The target is a GNAT family acetyltransferase from Lentilactobacillus.

Target sequence: MAEVNIRVAEPEDAKDILNLLRQLETESDTFLVDADLSQITAEMEAHQIELINQTRTNFLGVAEYDGQLIGIVTVDEVDQNGEVGIAVLNEFQQNGIATALLDMSIDWAENYSQLTELILSVYVDNIAAVKLYRNFNFEVIATVSAKRAQYQMKRQLKKA

Starting nanobody, numbered sequentially along the chain: QVQLVESGGGLVQAGGSLRLSCAASGFTFKFARMGWYRQAPGKEREFVAAIRWADGITYYADSVKGRFTISRDNAKNTVYLQMNSLKPEDTAVYYCAVRRRETPGGFWSDAYWGQGTQVTVSS

Modelled complex:
């Protein structure tokens, strides 16, 4: 079996990242793409990746298998919170990929970022993801009651 | 053109309640994060609460958690801030704001601001 490579995104990944996001949008019922993908070119995404990689506030990481991007992690600073998002293609779930992506993002957040805490939202019925986040010391701070309930979870960062 | 119109401010005694409204237009709501900020005289504008339009996830500053509730009405394109148990230190001009994500994993836009509505809490 080819090896999964967990790494920081580079501008050269832009087209493949957009393709990954389009596939996730169609196949996932737990991942929300909160941008209009129809309006984003590979050149725009490449430029954003360059900018992200120069910050101490934002992070973009990917999982690569056999030349294909199969998972993504983001950390986005807004209103003083580092908001985490993770998704892995359905075919590649249950192989520790989300764990590795989260671990990389937390390592970045603690050792390279100016962030002091991370926050995320996860559907209550996504048992695997909730367990993953608890294992990485995220704690539930609220439950949002909507037609599909979500936990908000938070962790503090131990700065080096 | 983004337009944000706040209403509902006023004078209220400590312990009282007010409900602010922000009627919004001129942007794609699905990708928006809308919120309330406030600015007291001589202070920097500070975050109060926000709601992510797509799924309704809410965020609160520690100083207002448990007392204030942000909500939305998709049919009216309106965001509300229910302010309960008001204190004199809540006195400020309250601004509605919107940001939207420009690219996946990218930056949120600069905020577009409303004109603000005055909230005054007397002791």
């Amino acid at each position: 079996m080819a090896e999964v490579n967990i790494r920081v995104a580079e501008p050269e990944d832009a087209k493949d990242i957009l393709n990954l996001l389009r596939q996730l949008e169609t196949e996932s019922d737990t991942f929300l793409v909160d941008a209009d993908l129809s309006q984003i070119t590979a050149e725009m995404e490449a430029h954003q990746i360059e900018l992200i990689n120069q910050t101490r506030t934002n992070f973009l990481g990917v999982a690569e298998y056999d030349g294909q991007l199969i998972g993504i992690v983001t950390v986005d600073e807004v209103d003083q919170n580092g908001e985490v998002g993770i998704a892995v293609l359905n075919e590649f779930q249950q192989n520790g990929i989300a764990t590795a992506l989260l671990d990389m993002s937390i390592d970045w957040a603690e050792n390279y970022s100016q962030l002091t805490e991370l926050i995320l939202s996860v559907y209550v019925d996504n048992i695997a993801a909730v367990k993953l986040y608890r294992n990485f010391n995220f704690e539930v701070i609220a439950t949002v009651s909507a037609k599909r309930a979500q936990y908000q979870m938070k962790r503090q960062l131990k700065k080096a | 053109q983004v337009q944000l119109v706040e209403s509902g401010g006023g004078l209220v005694q400590a312990g009282g309640s007010l409900r602010l409204s922000c009627a919004a237009s001129g942007f794609t709501f699905k990708f928006a994060r809308m919120g309330w900020y406030r600015q007291a005289p001589g202070k920097e504008r500070e975050f109060v609460a926000a709601i992510r339009w797509a799924d309704g996830i809410t965020y609160y500053a520690d100083s207002v958690k448990g007392r204030f509730t942000i909500s939305r009405d998709n049919a009216k394109n309106t965001v509300y801030l229910q302010m309960n148990s008001l204190k004199p230190e809540d006195t400020a001009v309250y601004y509605c704001a919107v940001r939207r994500r420009e690219t996946p994993g990218g930056f949120w836009s600069d905020a577009y601001w409303g004109q603000g509505t005055q909230v005054t809490v007397s002791s």

Every structure and outcome here is a prediction, and none rests on a binding measurement.

## Trial 1: T103I

The swap T103I, in the binder's CDR3, is computed to be favorable. Threonine rests against target I40 and Q48, whereas isoleucine meets M44 and Q48, a turn apart on one helix. A larger nonpolar side chain probably suits the methionine better. This variant becomes the reference, the best design so far, on which new swaps are made and judged.

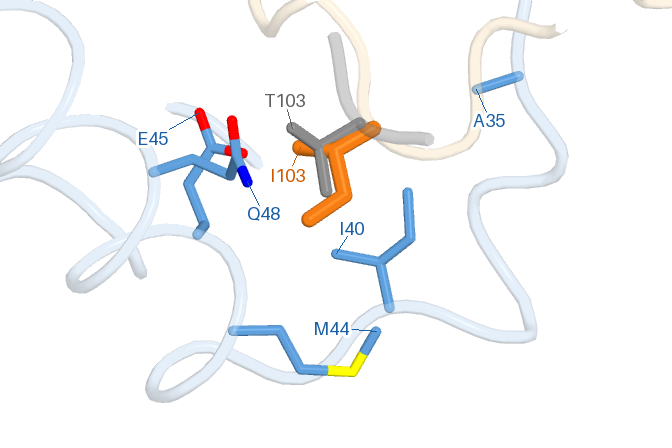
T103I with target A35, I40, M44, E45 and Q48, showing the old side chain in gray, the new in orange and target residues in blue. Here and below, any dashes link polar atoms that lie close in one sampled model; some don't hold up in repeat predictions, and the text doesn't count them.

## Trial 2: F31N

In CDR1, F31N is computed to be unfavorable and is dropped. Phenylalanine lies along the target loop of D34, A35 and D36, while asparagine only grazes D34. Binder R101 also loses its packing against target D34 and D76. The loop seems to need more surface than a small amide offers.

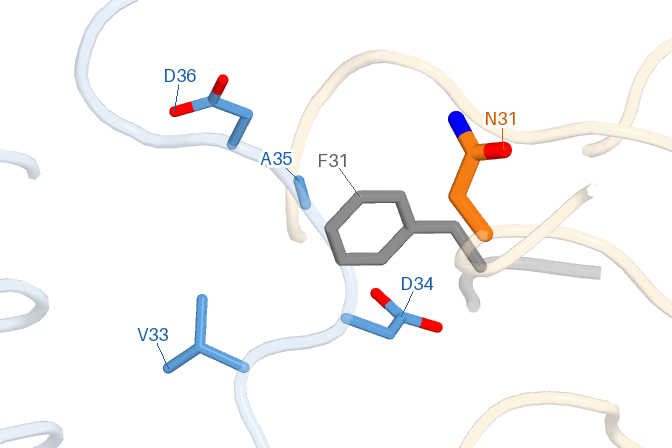
F31N beside target V33, D34, A35 and D36.

## Trial 3: R101Q

The computed effect of R101Q, in CDR3, is strongly unfavorable, so arginine stays. Its salt bridges to target D34 and D76 give way to a hydrogen bond from glutamine to D76, and binder R33 and R99 lose their bridges to target D79. This acidic patch appears to call for a positive charge.

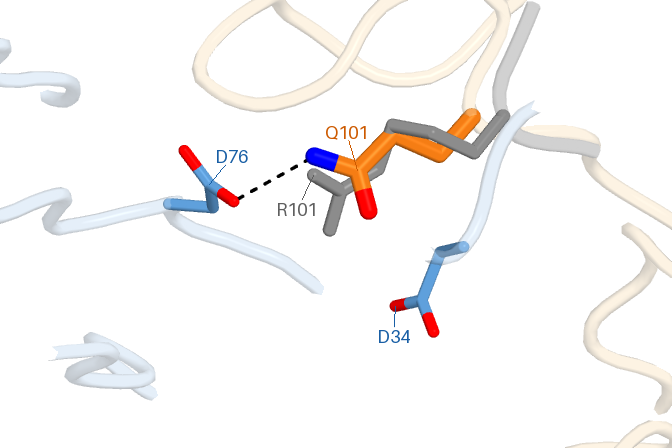
R101Q with target D34 and D76.

## Trial 4: F31Y and F107T

Together, F31Y in CDR1 and F107T in CDR3 are computed to be strongly unfavorable, and the pair is discarded. In the reference, binder F31 lines the target's D34 loop, and binder F107 covers target Q48, L51, I52, T55 and N58. The variant cannot be placed reliably on the target. Losing the ring at 107 is a plausible cause, but the trial does not separate the swaps.

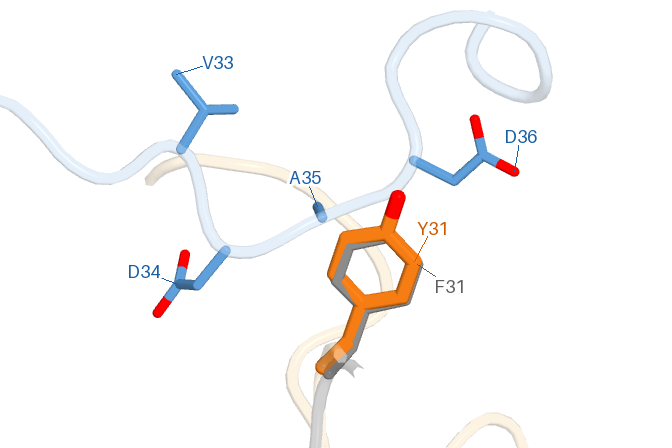
F31Y beside target V33, D34, A35 and D36.

## Trial 5: F31V and G56A

Pairing F31V with the CDR2 swap G56A is computed to be highly unfavorable, leaving the reference unchanged. No dependable model of the complex emerges. Valine may be too short to cover the target's D34 loop, or alanine may disturb CDR2 where glycine just brushes target V144.

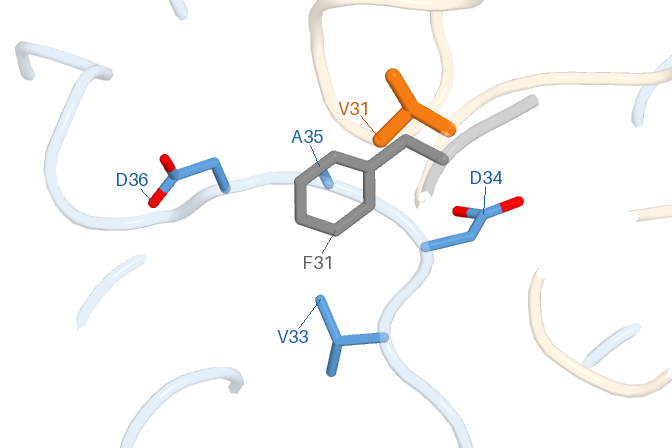
F31V beside target V33, D34, A35 and D36.

## Trial 6: Y59R

Y59R, in CDR2, is computed to be very unfavorable and is not kept. Tyrosine lies against target E83 and hydrogen bonds to it, while the arginine variant has no trustworthy binding geometry. Arginine might seem a natural partner for glutamate, but binder R33 already pairs with E83, and another cation may crowd the site.

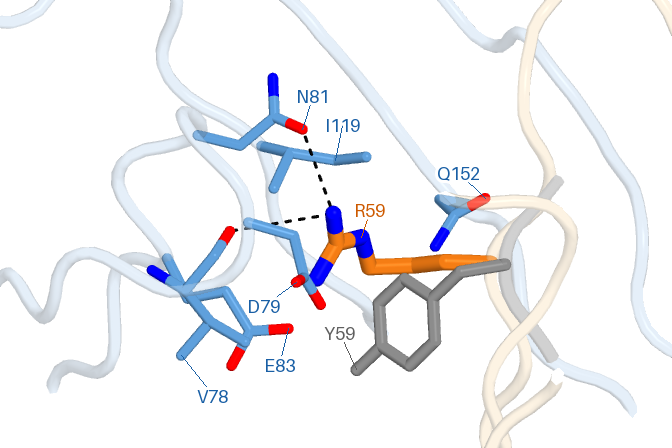
Y59R with target V78, D79, N81, E83, I119 and Q152.

## Trial 7: F31Y and R101K

The combination of F31Y and R101K is computed to be favorable, and both swaps join T103I in the reference. Tyrosine covers the same target loop as phenylalanine, and lysine keeps the salt bridges to target D34 and D76. The gains appear elsewhere, as hydrogen bonds from the binder's G105 backbone to target D34 and from binder W108 to target E83.

Neither swap can take the credit from this trial alone. The tolerance of tyrosine does, however, point to F107T as the likelier problem in trial 4.

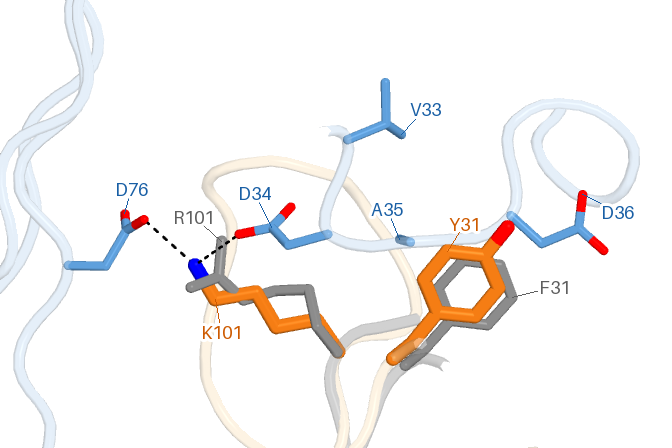
R101K and F31Y with target V33, D34, A35, D36 and D76.

## Trial 8: I103S

For I103S the computed result is unfavorable, and isoleucine remains. In the current reference it spans target I40, M44, E45 and Q48, of which serine retains only Q48. The hydrogen bonds from binder G105 and W108 also disappear. As in trial 1, nonpolar bulk seems useful here.

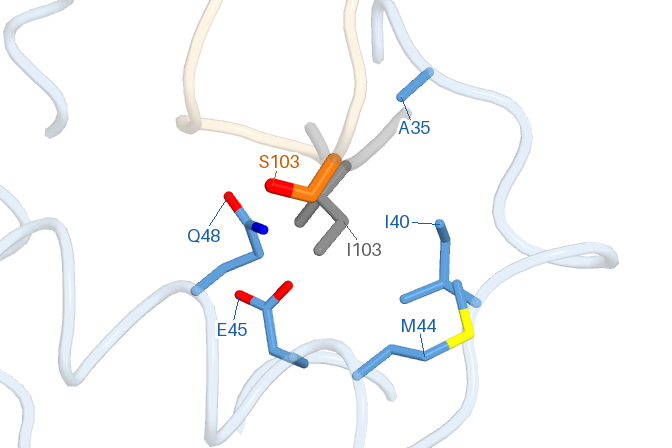
I103S with target A35, I40, M44, E45 and Q48.

## Trial 9: I57L and G106A

I57L in CDR2 and G106A in CDR3 are jointly computed to be strongly unfavorable, and neither is retained. Isoleucine reaches S121, V144, Q150 and Q152 on the target's strands, but leucine meets only S121. Alanine presses on target Q48 where glycine made light contact, and binder W108 loses its hydrogen bond. Either the altered branching or the added methyl could be responsible.

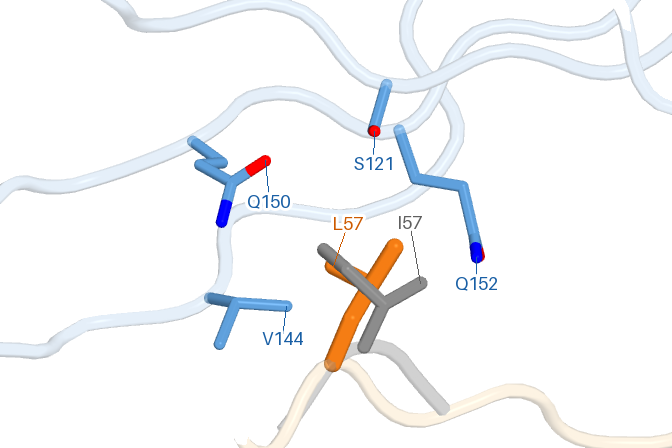
I57L with target S121, V144, Q150 and Q152.

## Trial 10: T58I

The CDR2 swap T58I is computed to be unfavorable and is set aside. The backbone at this position trades its hydrogen bond to target Q152 for bonds to S121 and Q150, and the new side chain meets V144. Despite further gains nearby, binder I57 loses target V144, and binder Y59 loses its hydrogen bond to target E83. CDR2 appears to shift, gaining contacts at the expense of better ones.

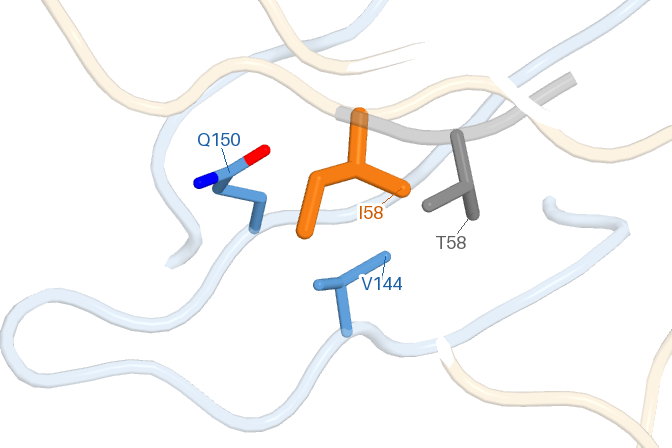
T58I with target V144 and Q150.

## Trial 11: Y31K

Y31K is computed to be highly unfavorable, so tyrosine stays. Lysine hydrogen bonds to the backbone of target V33 and A35, but gives up D36 and forms no salt bridge with either aspartate of the loop. Binder G105 and W108 lose their hydrogen bonds too. Acidic as it is, this loop seems to prefer a ring at binder position 31.

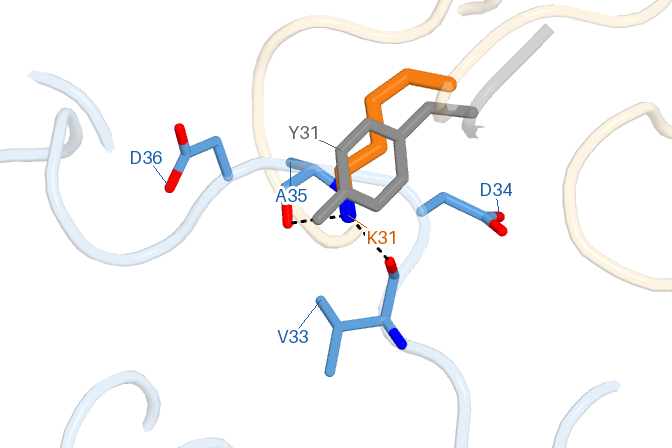
Y31K beside target V33, D34, A35 and D36.

## Trial 12: I57S and F107Q

With I57S and F107Q together, the computed outcome is very unfavorable and the reference stands. Serine replaces isoleucine's broad packing on the target strands with a hydrogen bond to Q150. Glutamine leaves the helix that phenylalanine covered and merely skims target T55, T57 and N58. Binder Y59, G105 and W108 all lose hydrogen bonds. Lost nonpolar contact is the likely cost, though each swap's share is unknown.

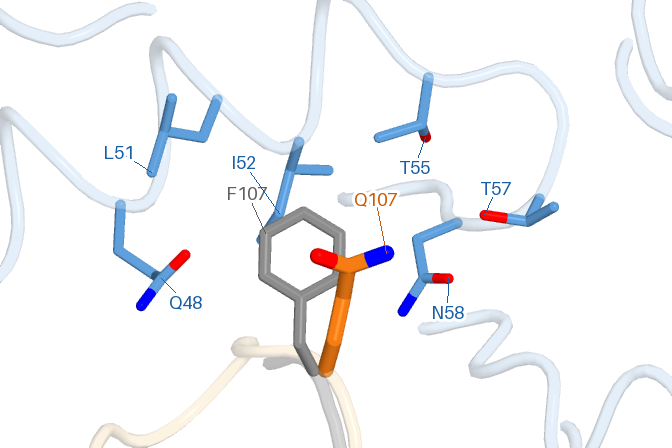
F107Q with target Q48, L51, I52, T55, T57 and N58.

## Trial 13: Y31F and G105V

Combining Y31F with G105V in CDR3 is computed to be unfavorable, and both are dropped. Phenylalanine touches the same loop residues as tyrosine. Valine reaches target L60 but lacks glycine's backbone hydrogen bond to D34, and binder F107 slips off target Q48. The contact changes suggest position 105 as the cause, without excluding the missing hydroxyl at 31.

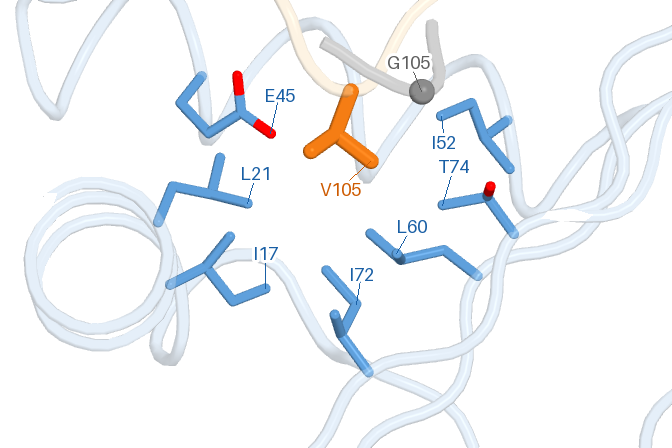
G105V with target I17, L21, E45, I52, L60, I72 and T74.

## Trial 14: K101R

Restoring arginine through K101R is computed to be unfavorable, so lysine is kept. Both residues form salt bridges with target D34 and D76, but with arginine the hydrogen bonds from binder G105 and W108 vanish. This isolates one swap from trial 7 and shows that lysine contributes when Y31 is present. Its smaller charged group may let CDR3 settle more closely.

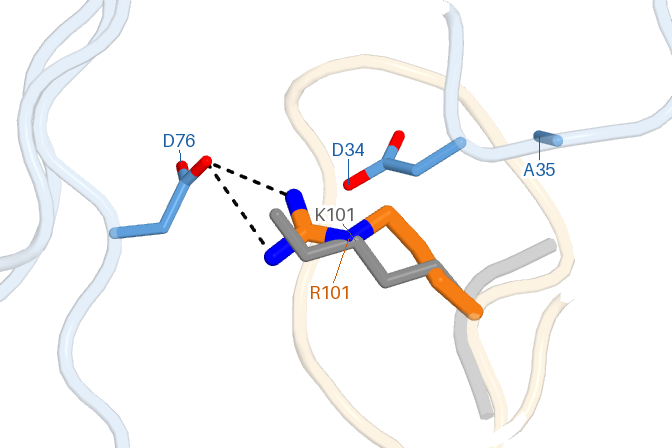
K101R with target D34, A35 and D76.

## Trial 15: Y31F and I103Y

The pair Y31F and I103Y is computed to be unfavorable and is not adopted. Contacts at binder position 31 are unchanged. Tyrosine at 103 keeps target I40, M44 and Q48 but loses E45, and binder F107 again parts from target Q48. A ring may fit here less well than isoleucine, although Y31F could also contribute.

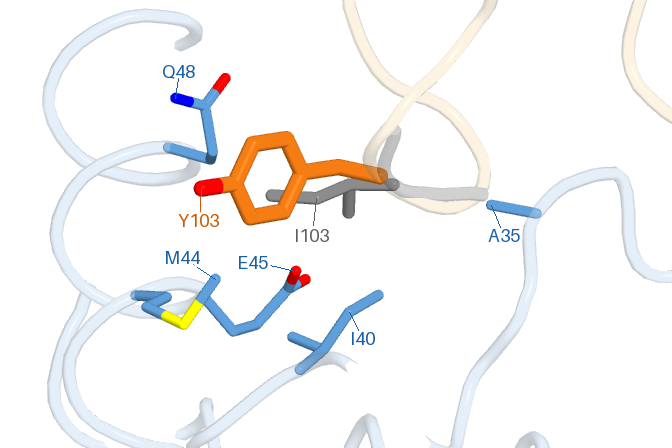
I103Y with target A35, I40, M44, E45 and Q48.

## Trial 16: Y31R and I57V

Y31R with I57V is computed to be strongly unfavorable, and the reference holds. Arginine still covers the target's D34 loop and adds a hydrogen bond to the V33 backbone. Valine, like leucine earlier, keeps only target S121, and binder G105 and W108 lose their hydrogen bonds. Reduced packing on the strands, a cation at 31, or both may explain the result.

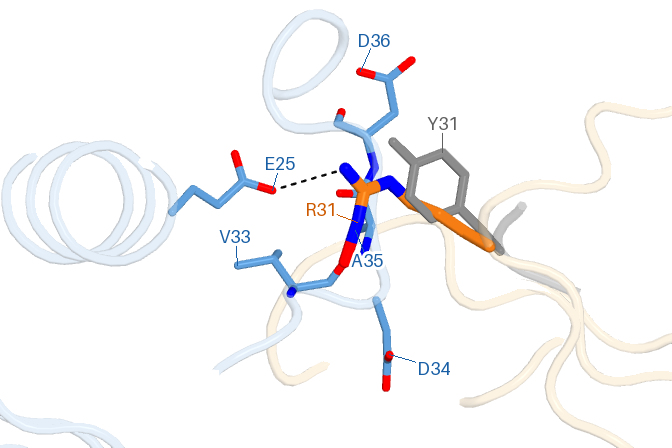
Y31R with target E25, V33, D34, A35 and D36.

## Trial 17: G106H

The computed effect of G106H is highly unfavorable, and glycine stays. Where glycine only brushes the target, histidine lies against E45, Q48 and I52 and hydrogen bonds to E45. Neighboring binder G105, however, loses its bond to target D34. The contacts alone do not explain so large a penalty; the loop may need glycine's small size or backbone freedom.

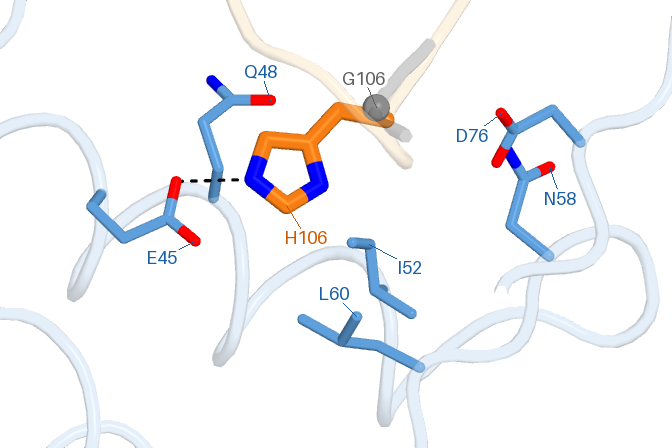
G106H with target E45, Q48, I52, N58, L60 and D76.

## The resulting design

The best design is the reference from trial 7, carrying F31Y, R101K and T103I. It is computed to be far more favorable than the starting nanobody, and its interface is modelled with confidence.

Final sequence: QVQLVESGGGLVQAGGSLRLSCAASGFTFKYARMGWYRQAPGKEREFVAAIRWADGITYYADSVKGRFTISRDNAKNTVYLQMNSLKPEDTAVYYCAVRRKEIPGGFWSDAYWGQGTQVTVSS

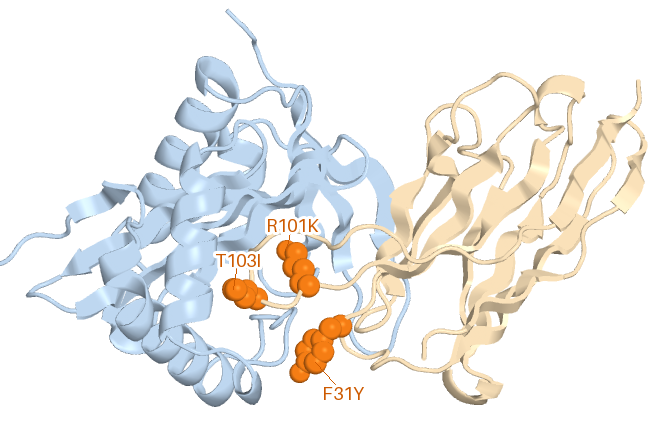
The final complex, with the target in pale blue, the binder in pale orange and side chains that differ from the start as orange spheres.

## What the target wants

The predictions favor a cation at binder position 101, lysine over arginine, to bridge target D34 and D76. They favor an aromatic ring at 31 along the target's D34 loop, and isoleucine at 103 against the helix around M44. In CDR2 they favor keeping T58, together with Y59 and its hydrogen bond to target E83. Binder I57 on the target's strands and F107 near target L51 and I52 also appear important, though both change only in paired swaps.

The modelled interface also relies on positions that no trial varies. Binder R33, Y37, F47 and R99 gather around target D79, binder P104 sits among nonpolar residues, and binder W108 meets target V78 and E83.

The predictions argue against removing the charge at 101, adding one at 31 or 59, replacing the packing residues with smaller polar ones, and enlarging G106 or, less certainly, G105. New contacts alone are a poor guide: the favored design keeps its existing packing along with the hydrogen bonds from binder Y59, G105 and W108.